# Designing a minibinder against a DUF433 domain-containing protein

How does a small protein grip a surface that mixes greasy side chains with many positive charges? The greasy groups need covering, while arginines and lysines need polar partners or water. This is the problem posed by our target, a DUF433 domain-containing protein from Chloroflexota. Nobody has measured binding here: every structure and outcome is a computed prediction.

Target sequence: MLSFKTPTLPLKTDSKGTIRVGGTRVRLDTVVYAFNQGYTAEEILSQFPALELADIYGVISYYLNNREAVDGYIRQQEKEAAQIKEQLESRPGYQAFRQRLHNMKTKRN

Starting binder, 88 residues: MSKKLSKKELKKRLKEPSNPYDDFAKELYDAMLDDPEELVDAMIDLVDEDKVFLAKLIKFLEQLVKEDFGGEDYDEIVKRLKKAARSQ

Modelled complex:
Amino acid sequence: MLSFKTPTLPLKTDSKGTIRVGGTRVRLDTVVYAFNQGYTAEEILSQFPALELADIYGVISYYLNNREAVDGYIRQQEKEAAQIKEQLESRPGYQAFRQRLHNMKTKRN
Amino acid sequence: MSKKLSKKELKKRLKEPSNPYDDFAKELYDAMLDDPEELVDAMIDLVDEDKVFLAKLIKFLEQLVKEDFGGEDYDEIVKRLKKAARSQ
């Protein structure tokens, strides 16, 4: 008779509340976004080679069983990012900052 | 229903940022590759001696640095910003 062990969920929350995959820097959001765009686990691995394939499949399985919770988490992360972006964009020097970023691209030999 | 994107178009969309956080992260990553010294100087000027904003920016960058966008280079940017904050 085959016996089963429940695999460890490959998700860890950092001190800032961000959920990441398999001890890597790759966010849960990133894997879910790619999955919802139709990418396979193997295609995700090719874009984020720090991941392990088993962890990508584990995240997808978790997401499919916990859609509402994961979608809620992702919406909250997007809201927080938008708030920080708004603070940046409201700075008096933001336009000059953006111009300097563009100038960096054009100065490369 | 609408047709699925080609593999090439799908790979392009996967690499492009899909929210405001990802857009900003990509811009910082590109600038870091192009001229990291100028990026730090540009960020110091944006901060304009606003220590409250600097602290928020550092916290945001520490989140960004832990993404898969060349973490060693991002760590250096954060270190330089923290040094600038202490020399105020």

Initially, the binder's helices 2 to 4 cover the target's I84, L88, F97 and M104, with acidic side chains meeting nearby arginines. Helix 1 lies against the target's Y39. Mutations always refer to the binder, and each variant is compared with the running best, at first the starting design.

## D48Q/D68L

Does D48Q/D68L damage the interface?

Result: Yes, predicted binding suffers. D48 only grazes the target's R91, and loop residue D68 its R25 and F48. Removing negative charge near arginines may be costly, but the variant has no reliable pose to show this.

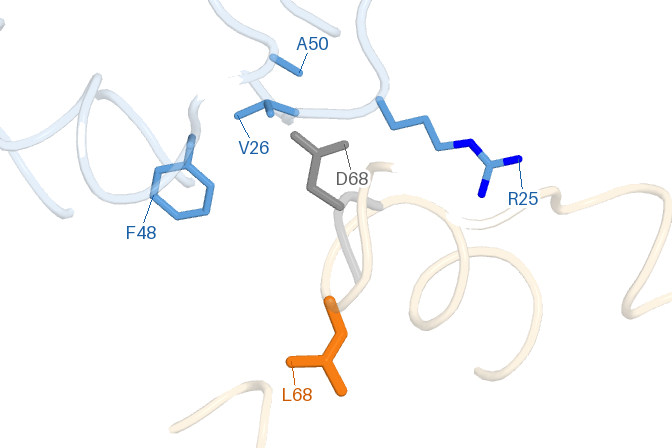
D68L near the target's R25, V26 and F48, with the old side chain gray, the new one orange and target residues blue. The close-ups each come from a single predicted structure, whose polar contacts are dashed; the description keeps to bonds found in a majority of the models.

## K7Q/K12M/A42M/F53Y

What is the binding outcome of K7Q/K12M/A42M/F53Y?

Result: A predicted reduction. Neither lysine has a steady partner, whereas A42 rests against the target's F97 and R100, and F53 against L88 and R91. Larger side chains may crowd these spots, though no dependable pose emerges.

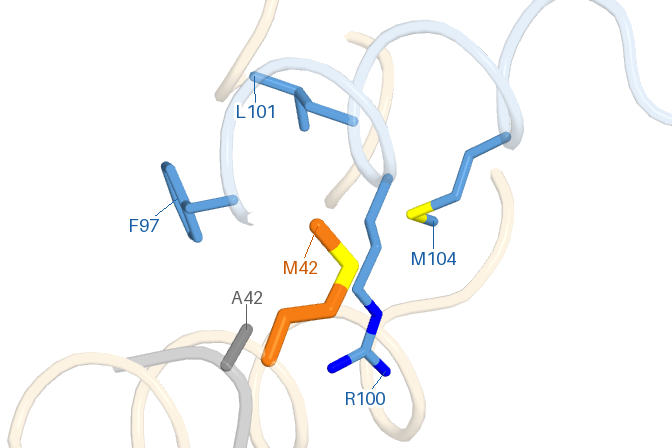
A42M beside the target's F97, R100, L101 and M104.

## L14F/V52E/E67D/F69L

Is L14F/V52E/E67D/F69L likely to strengthen binding?

Result: Yes, likely, and it becomes the running best. The binder shifts, forming salt bridges from E52 to the target's R91, D67 to R27 and unmutated D22 to K85. F14 loses the leucine's contacts with the target's A34, Y39 and Q47, and position 69 still has no steady partner. Charge pairing plausibly helps, but no mutation is isolated.

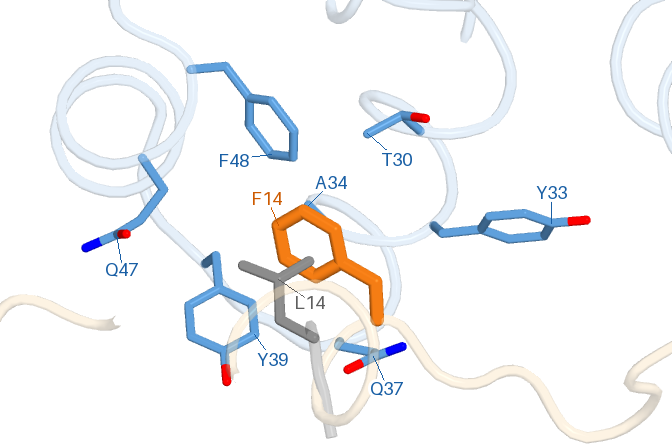
L14F near the target's A34, Y39, Q47 and F48.

## A31L/D45F

Does A31L/D45F hold the target more tightly?

Result: Seemingly not; its predicted grip loosens sharply, leaving no reliable pose. A31 in helix 2 just brushes the target's L101, while D45 in helix 3 pairs with R100. Phenylalanine cannot replace that salt bridge, and leucine may need too much room.

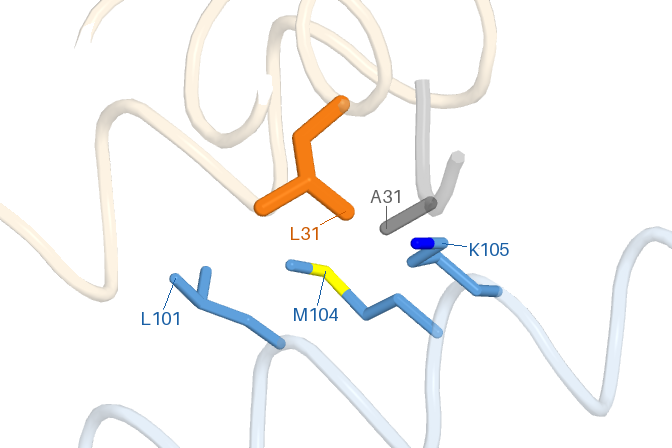
A31L beside the target's L101, M104 and K105.

## P17K/A25I

Does P17K/A25I harm the interface?

Result: Yes, binding likely suffers. Neither original residue has a steady partner; K17 now skims the target's Y33 and Q37, and I25 gains nothing. The binder moves and its D22 loses the target's K85, so the effect may be indirect.

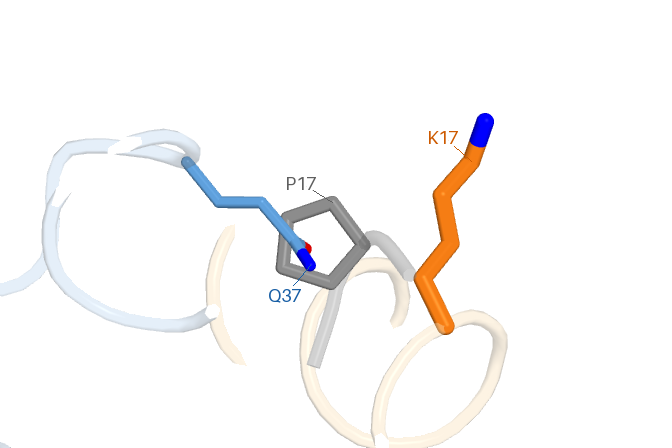
P17K near the target's Q37.

## A25I/F60E

What happens to binding with A25I/F60E?

Result: A large predicted reduction. F60 in helix 4 covers the target's I84, K85 and L88. In the shifted pose, glutamate keeps only I84 and approaches the like-charged E80, while I25 again finds no partner. Since A25I costs less when paired with P17K, losing the ring is the likelier culprit.

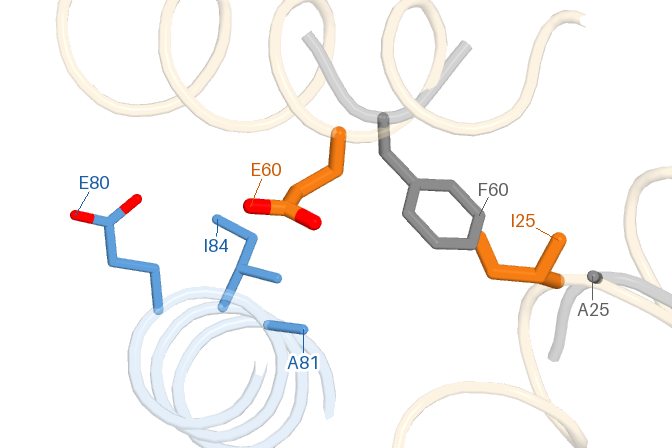
F60E/A25I, with the target's E80, A81 and I84.

## P17K/D45F

Is P17K/D45F likely to improve binding?

Result: No, it probably weakens it. K17 now reaches the target's Y33, but F45 only grazes R100, aspartate's former partner. The binder shifts, its E38 taking up R100 as D22 lets go of K85. The new contacts apparently fail to compensate.

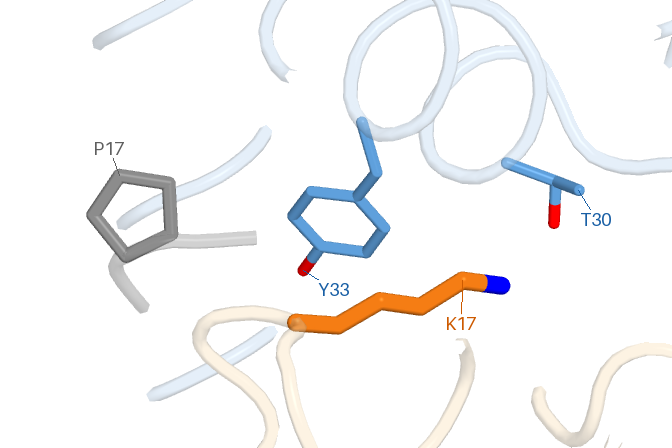
P17K beside the target's T30 and Y33.

## F14Y/D23L/F53Y/F60K

Does F14Y/D23L/F53Y/F60K grip more tightly?

Result: Seemingly not; the modelled grip is far looser, with no credible pose. F14 and D23 have little target contact, but F53 nestles among the target's L88, R91, G93, Y94 and F97, and F60 covers I84, K85 and L88. Adding a hydroxyl and a charge to this largely greasy patch probably hurts.

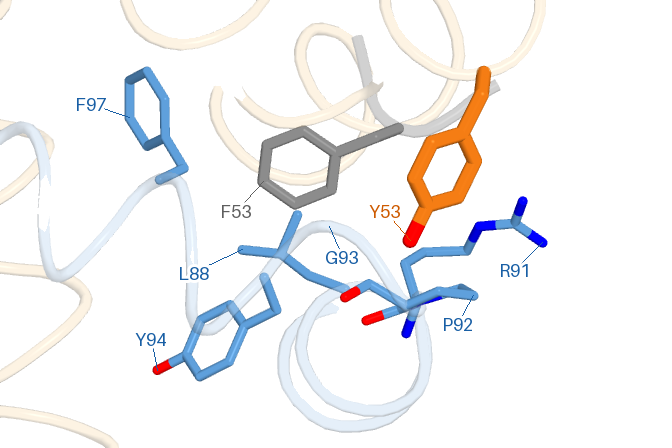
F53Y among the target's L88, R91, Y94 and F97.

## F60E/Q63D

Does F60E/Q63D damage the interface?

Result: Yes, predicted binding suffers greatly, and no trustworthy pose remains. F60 and Q63, a helical turn apart, both rest on the target's I84, with Q63 also meeting A81. Carboxylates are costly to bury and presumably suit this nonpolar surface poorly.

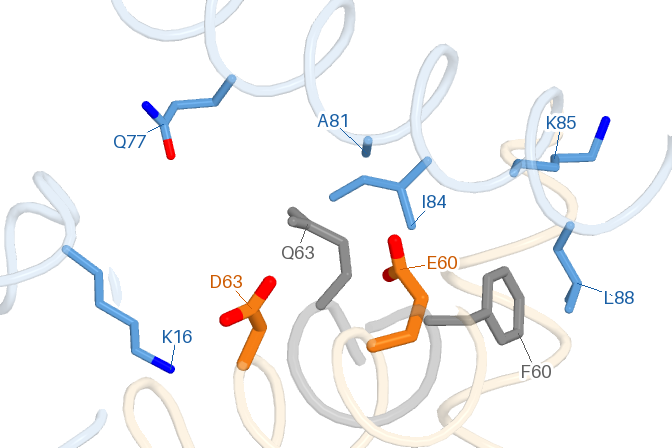
F60E/Q63D facing the target's A81, I84, K85 and L88.

## F14M/L28M/L46K/D75S

What is the binding outcome of F14M/L28M/L46K/D75S?

Result: A steep predicted reduction, with a shifted pose. M14 gains the target's Y39, I44 and Q47, M28 adds F97 to leucine's contact with L101, and position 75 stays unengaged. K46 touches the target's F97 as leucine did, but brings charge to a greasy spot, which may outweigh the extra packing.

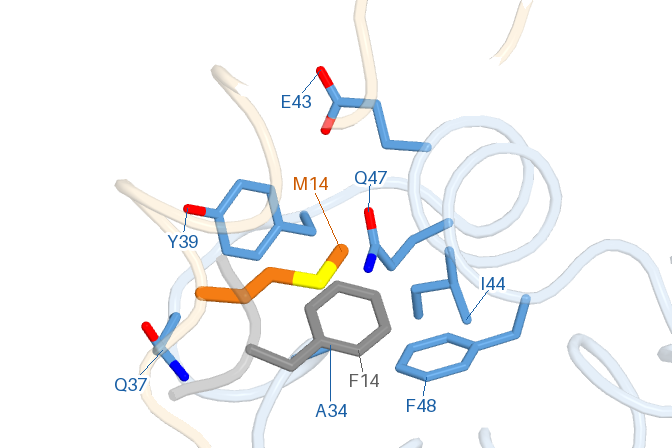
F14M beside the target's Y39, I44 and Q47.

## E27R/D75E

Is E27R/D75E likely to strengthen binding?

Result: No, it probably weakens it. E27 in helix 2 forms a salt bridge with the target's R98 and a hydrogen bond with H102. Arginine loses both and puts like charge near R98, and the binder moves. Position 75 has no steady partner either way, so the charge reversal is the likelier cause.

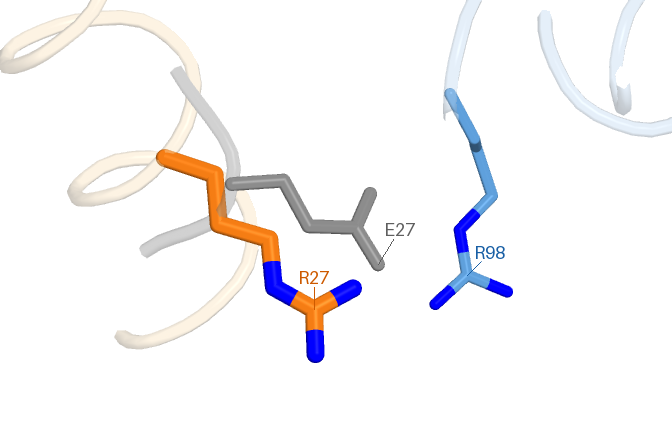
E27R near the target's R98.

## A42D/L46A

Does A42D/L46A hold on more tightly?

Result: Seemingly not; its predicted grip loosens. D42 touches the target's R100 as alanine did, without forming a salt bridge. A46 is too short to reach the target's F97, and the binder's L57 also loses that ring. Thinner packing there could explain the decline.

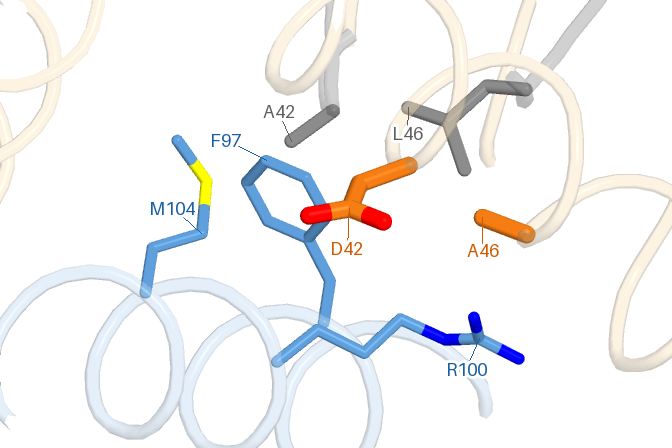
A42D/L46A beside the target's F97, R100 and M104.

## E62D/D67Y

Does E62D/D67Y hurt the interface?

Result: Yes, binding likely suffers. Previously unengaged, position 62 gains salt bridges to the target's K16 and R25. However, Y67 gives up aspartate's bridge to R27, and the shifted binder loses its D22 bridge to K85. The new pairs seem not to repay those losses.

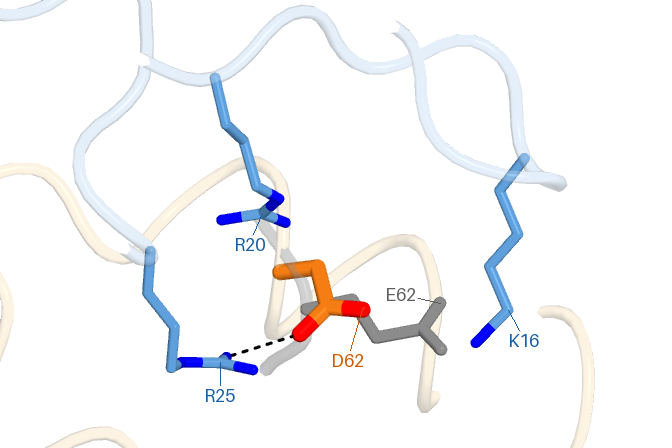
E62D near the target's K16, R20 and R25.

## F14L/L57W

How does F14L/L57W affect binding?

Result: A predicted reduction. Restoring L14 brings contacts with the target's A34, Y39, Q47 and F48. In helix 4, L57 touches the target's L88 and F97, but tryptophan keeps only L88. Its bulk may be what displaces the binder.

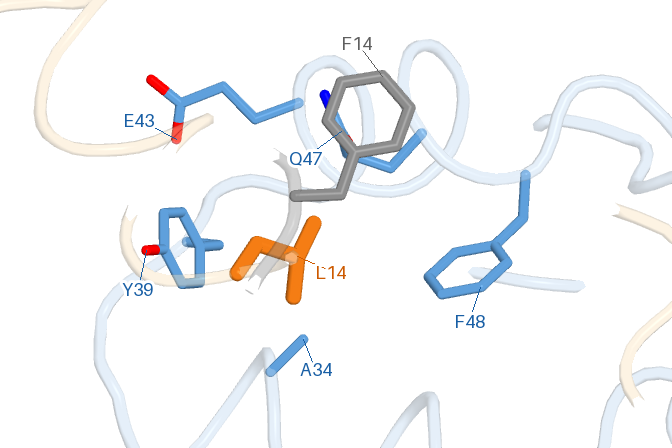
F14L among the target's A34, Y39, Q47 and F48.

## D45W/Q63H

Is D45W/Q63H likely to enhance binding?

Result: No, it probably weakens it. As the pose shifts, W45 trades a salt bridge with the target's R100 for packing on G93, A96 and F97. H63 keeps the target's A81 and gains a backbone hydrogen bond with R27, but leaves I84. Either exchange could be responsible.

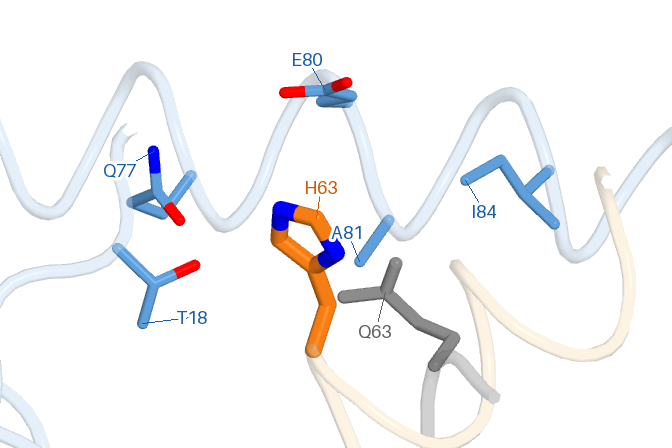
Q63H near the target's E80, A81 and I84.

## L39N/E62L

Does L39N/E62L grip the target more firmly?

Result: Seemingly not; the predicted grip loosens drastically, with no reliable pose. L39 only skims the target's L101 and M104, and E62 has no steady partner, so contacts explain little. Asparagine, polar and a poor helix former, might unsettle helix 3.

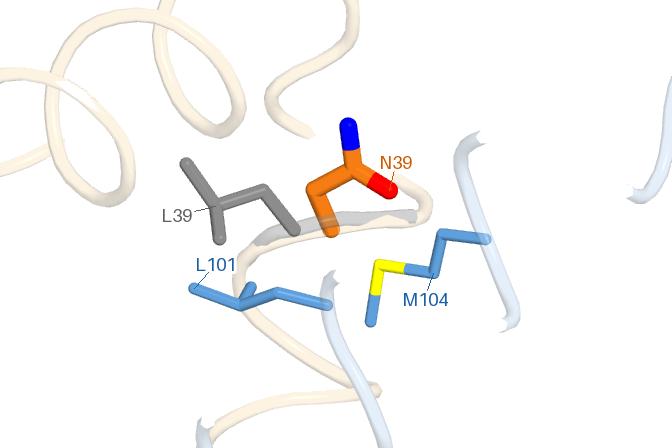
L39N near the target's L101 and M104.

## K56E/V65A

Does K56E/V65A damage the interface?

Result: No, predicted binding benefits greatly, making this the running best. K56 lies against the target's Q87, L88 and R91; glutamate keeps L88 and R91 and plausibly relieves repulsion from the arginine. Where V65 only brushes the target's R20 and R25, A65 makes a backbone hydrogen bond with R25. The binder's D68 also takes over the target's R27 from D67 and meets V26. Either mutation, or both, may drive the gain.

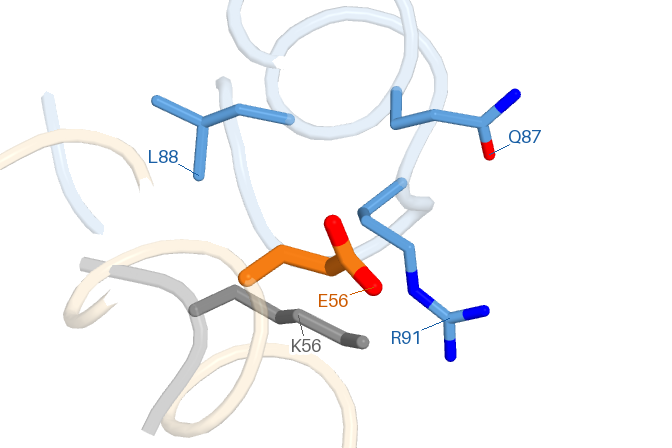
K56E beside the target's Q87, L88 and R91.

## Q63D/E72D

What is the binding outcome of Q63D/E72D?

Result: A large predicted reduction. D63 loses glutamine's contact with the target's I84, and D72 in helix 5 loses glutamate's salt bridge to R25. The binder's D68 also releases R27. Both replacements are shorter, suggesting that reach matters alongside charge.

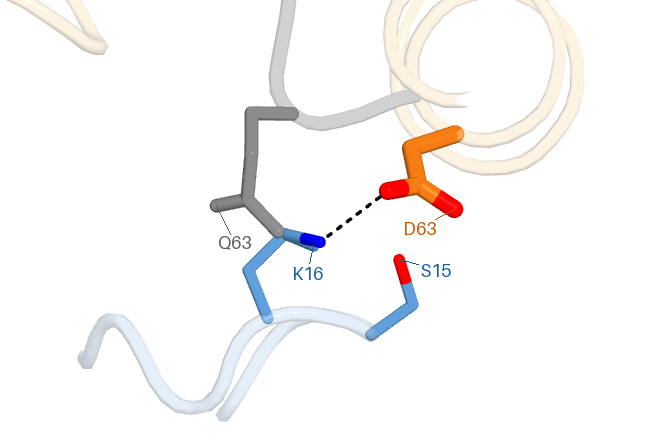
Q63D near the target's S15 and K16.

## K3E/K4P

Is K3E/K4P likely to strengthen binding?

Result: No, it is probably neutral, and the running best stands. Position 3 has no steady partner either way. K4 grazes the target's T40 and E43, whereas P4 grazes Q47, to which the binder's L5 gains a backbone hydrogen bond. This terminal loop seems peripheral.

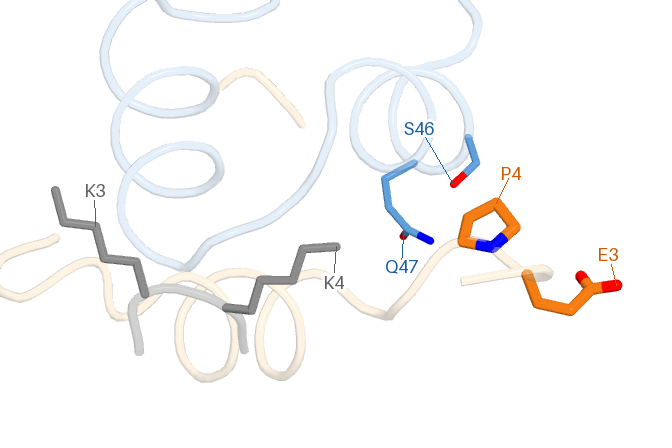
K3E/K4P near the target's S46 and Q47.

## The overall best design

The best design carries L14F/V52E/E67D/F69L plus K56E/V65A. It is predicted to bind far better than the start, with a confidently modelled interface.

Final sequence: MSKKLSKKELKKRFKEPSNPYDDFAKELYDAMLDDPEELVDAMIDLVDEDKEFLAELIKFLEQLAKDDLGGEDYDEIVKRLKKAARSQ

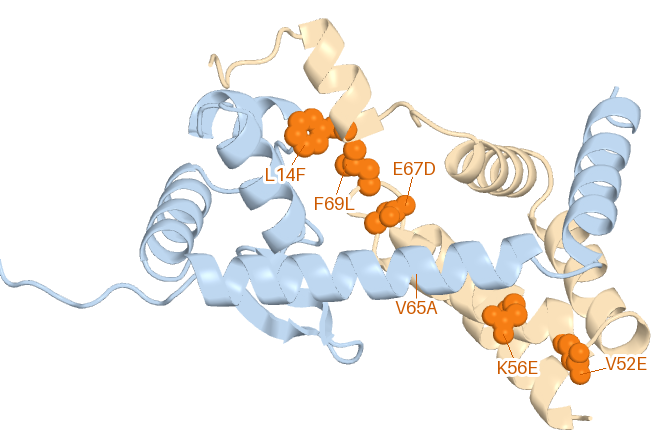
The whole final complex, with the target pale blue, the binder pale orange and side chains that differ from the start as orange spheres.

## What this target wants from a binder

The predictions favor a hydrophobic center. The binder's F24, F53 and F60 share the target's L88 and, between them, cover I84, Y94 and F97. Binder residues M43, L46 and L57 add nonpolar packing on F97, L28 meets L101, and a neutral Q63 rests on I84. In a second patch, the binder's L5, L10, F14 and L69 cover the target's Y39 and F48, with F14 engaged in the final pose.

Around these patches, the predictions favor acids long enough to reach the target's positive charges. The binder's D22 pairs with K85, E27 with R98, D34 with R108, D45 and E49 with R100, E52 with R91, D68 with R27 and E72 with R25. Glutamate at 56, beside the target's R91, and a small alanine at 65 are favored as a pair.

Since mutations always come in groups, the cautions are inferences. The predictions argue against charge at binder positions 46, 60 and 63, a hydroxyl at 53, extra bulk at 57, a positive residue at 27, aromatics at 45 and a shorter acid at 72. They also suggest that new contacts seldom pay when they come with a pose shift that breaks established ones.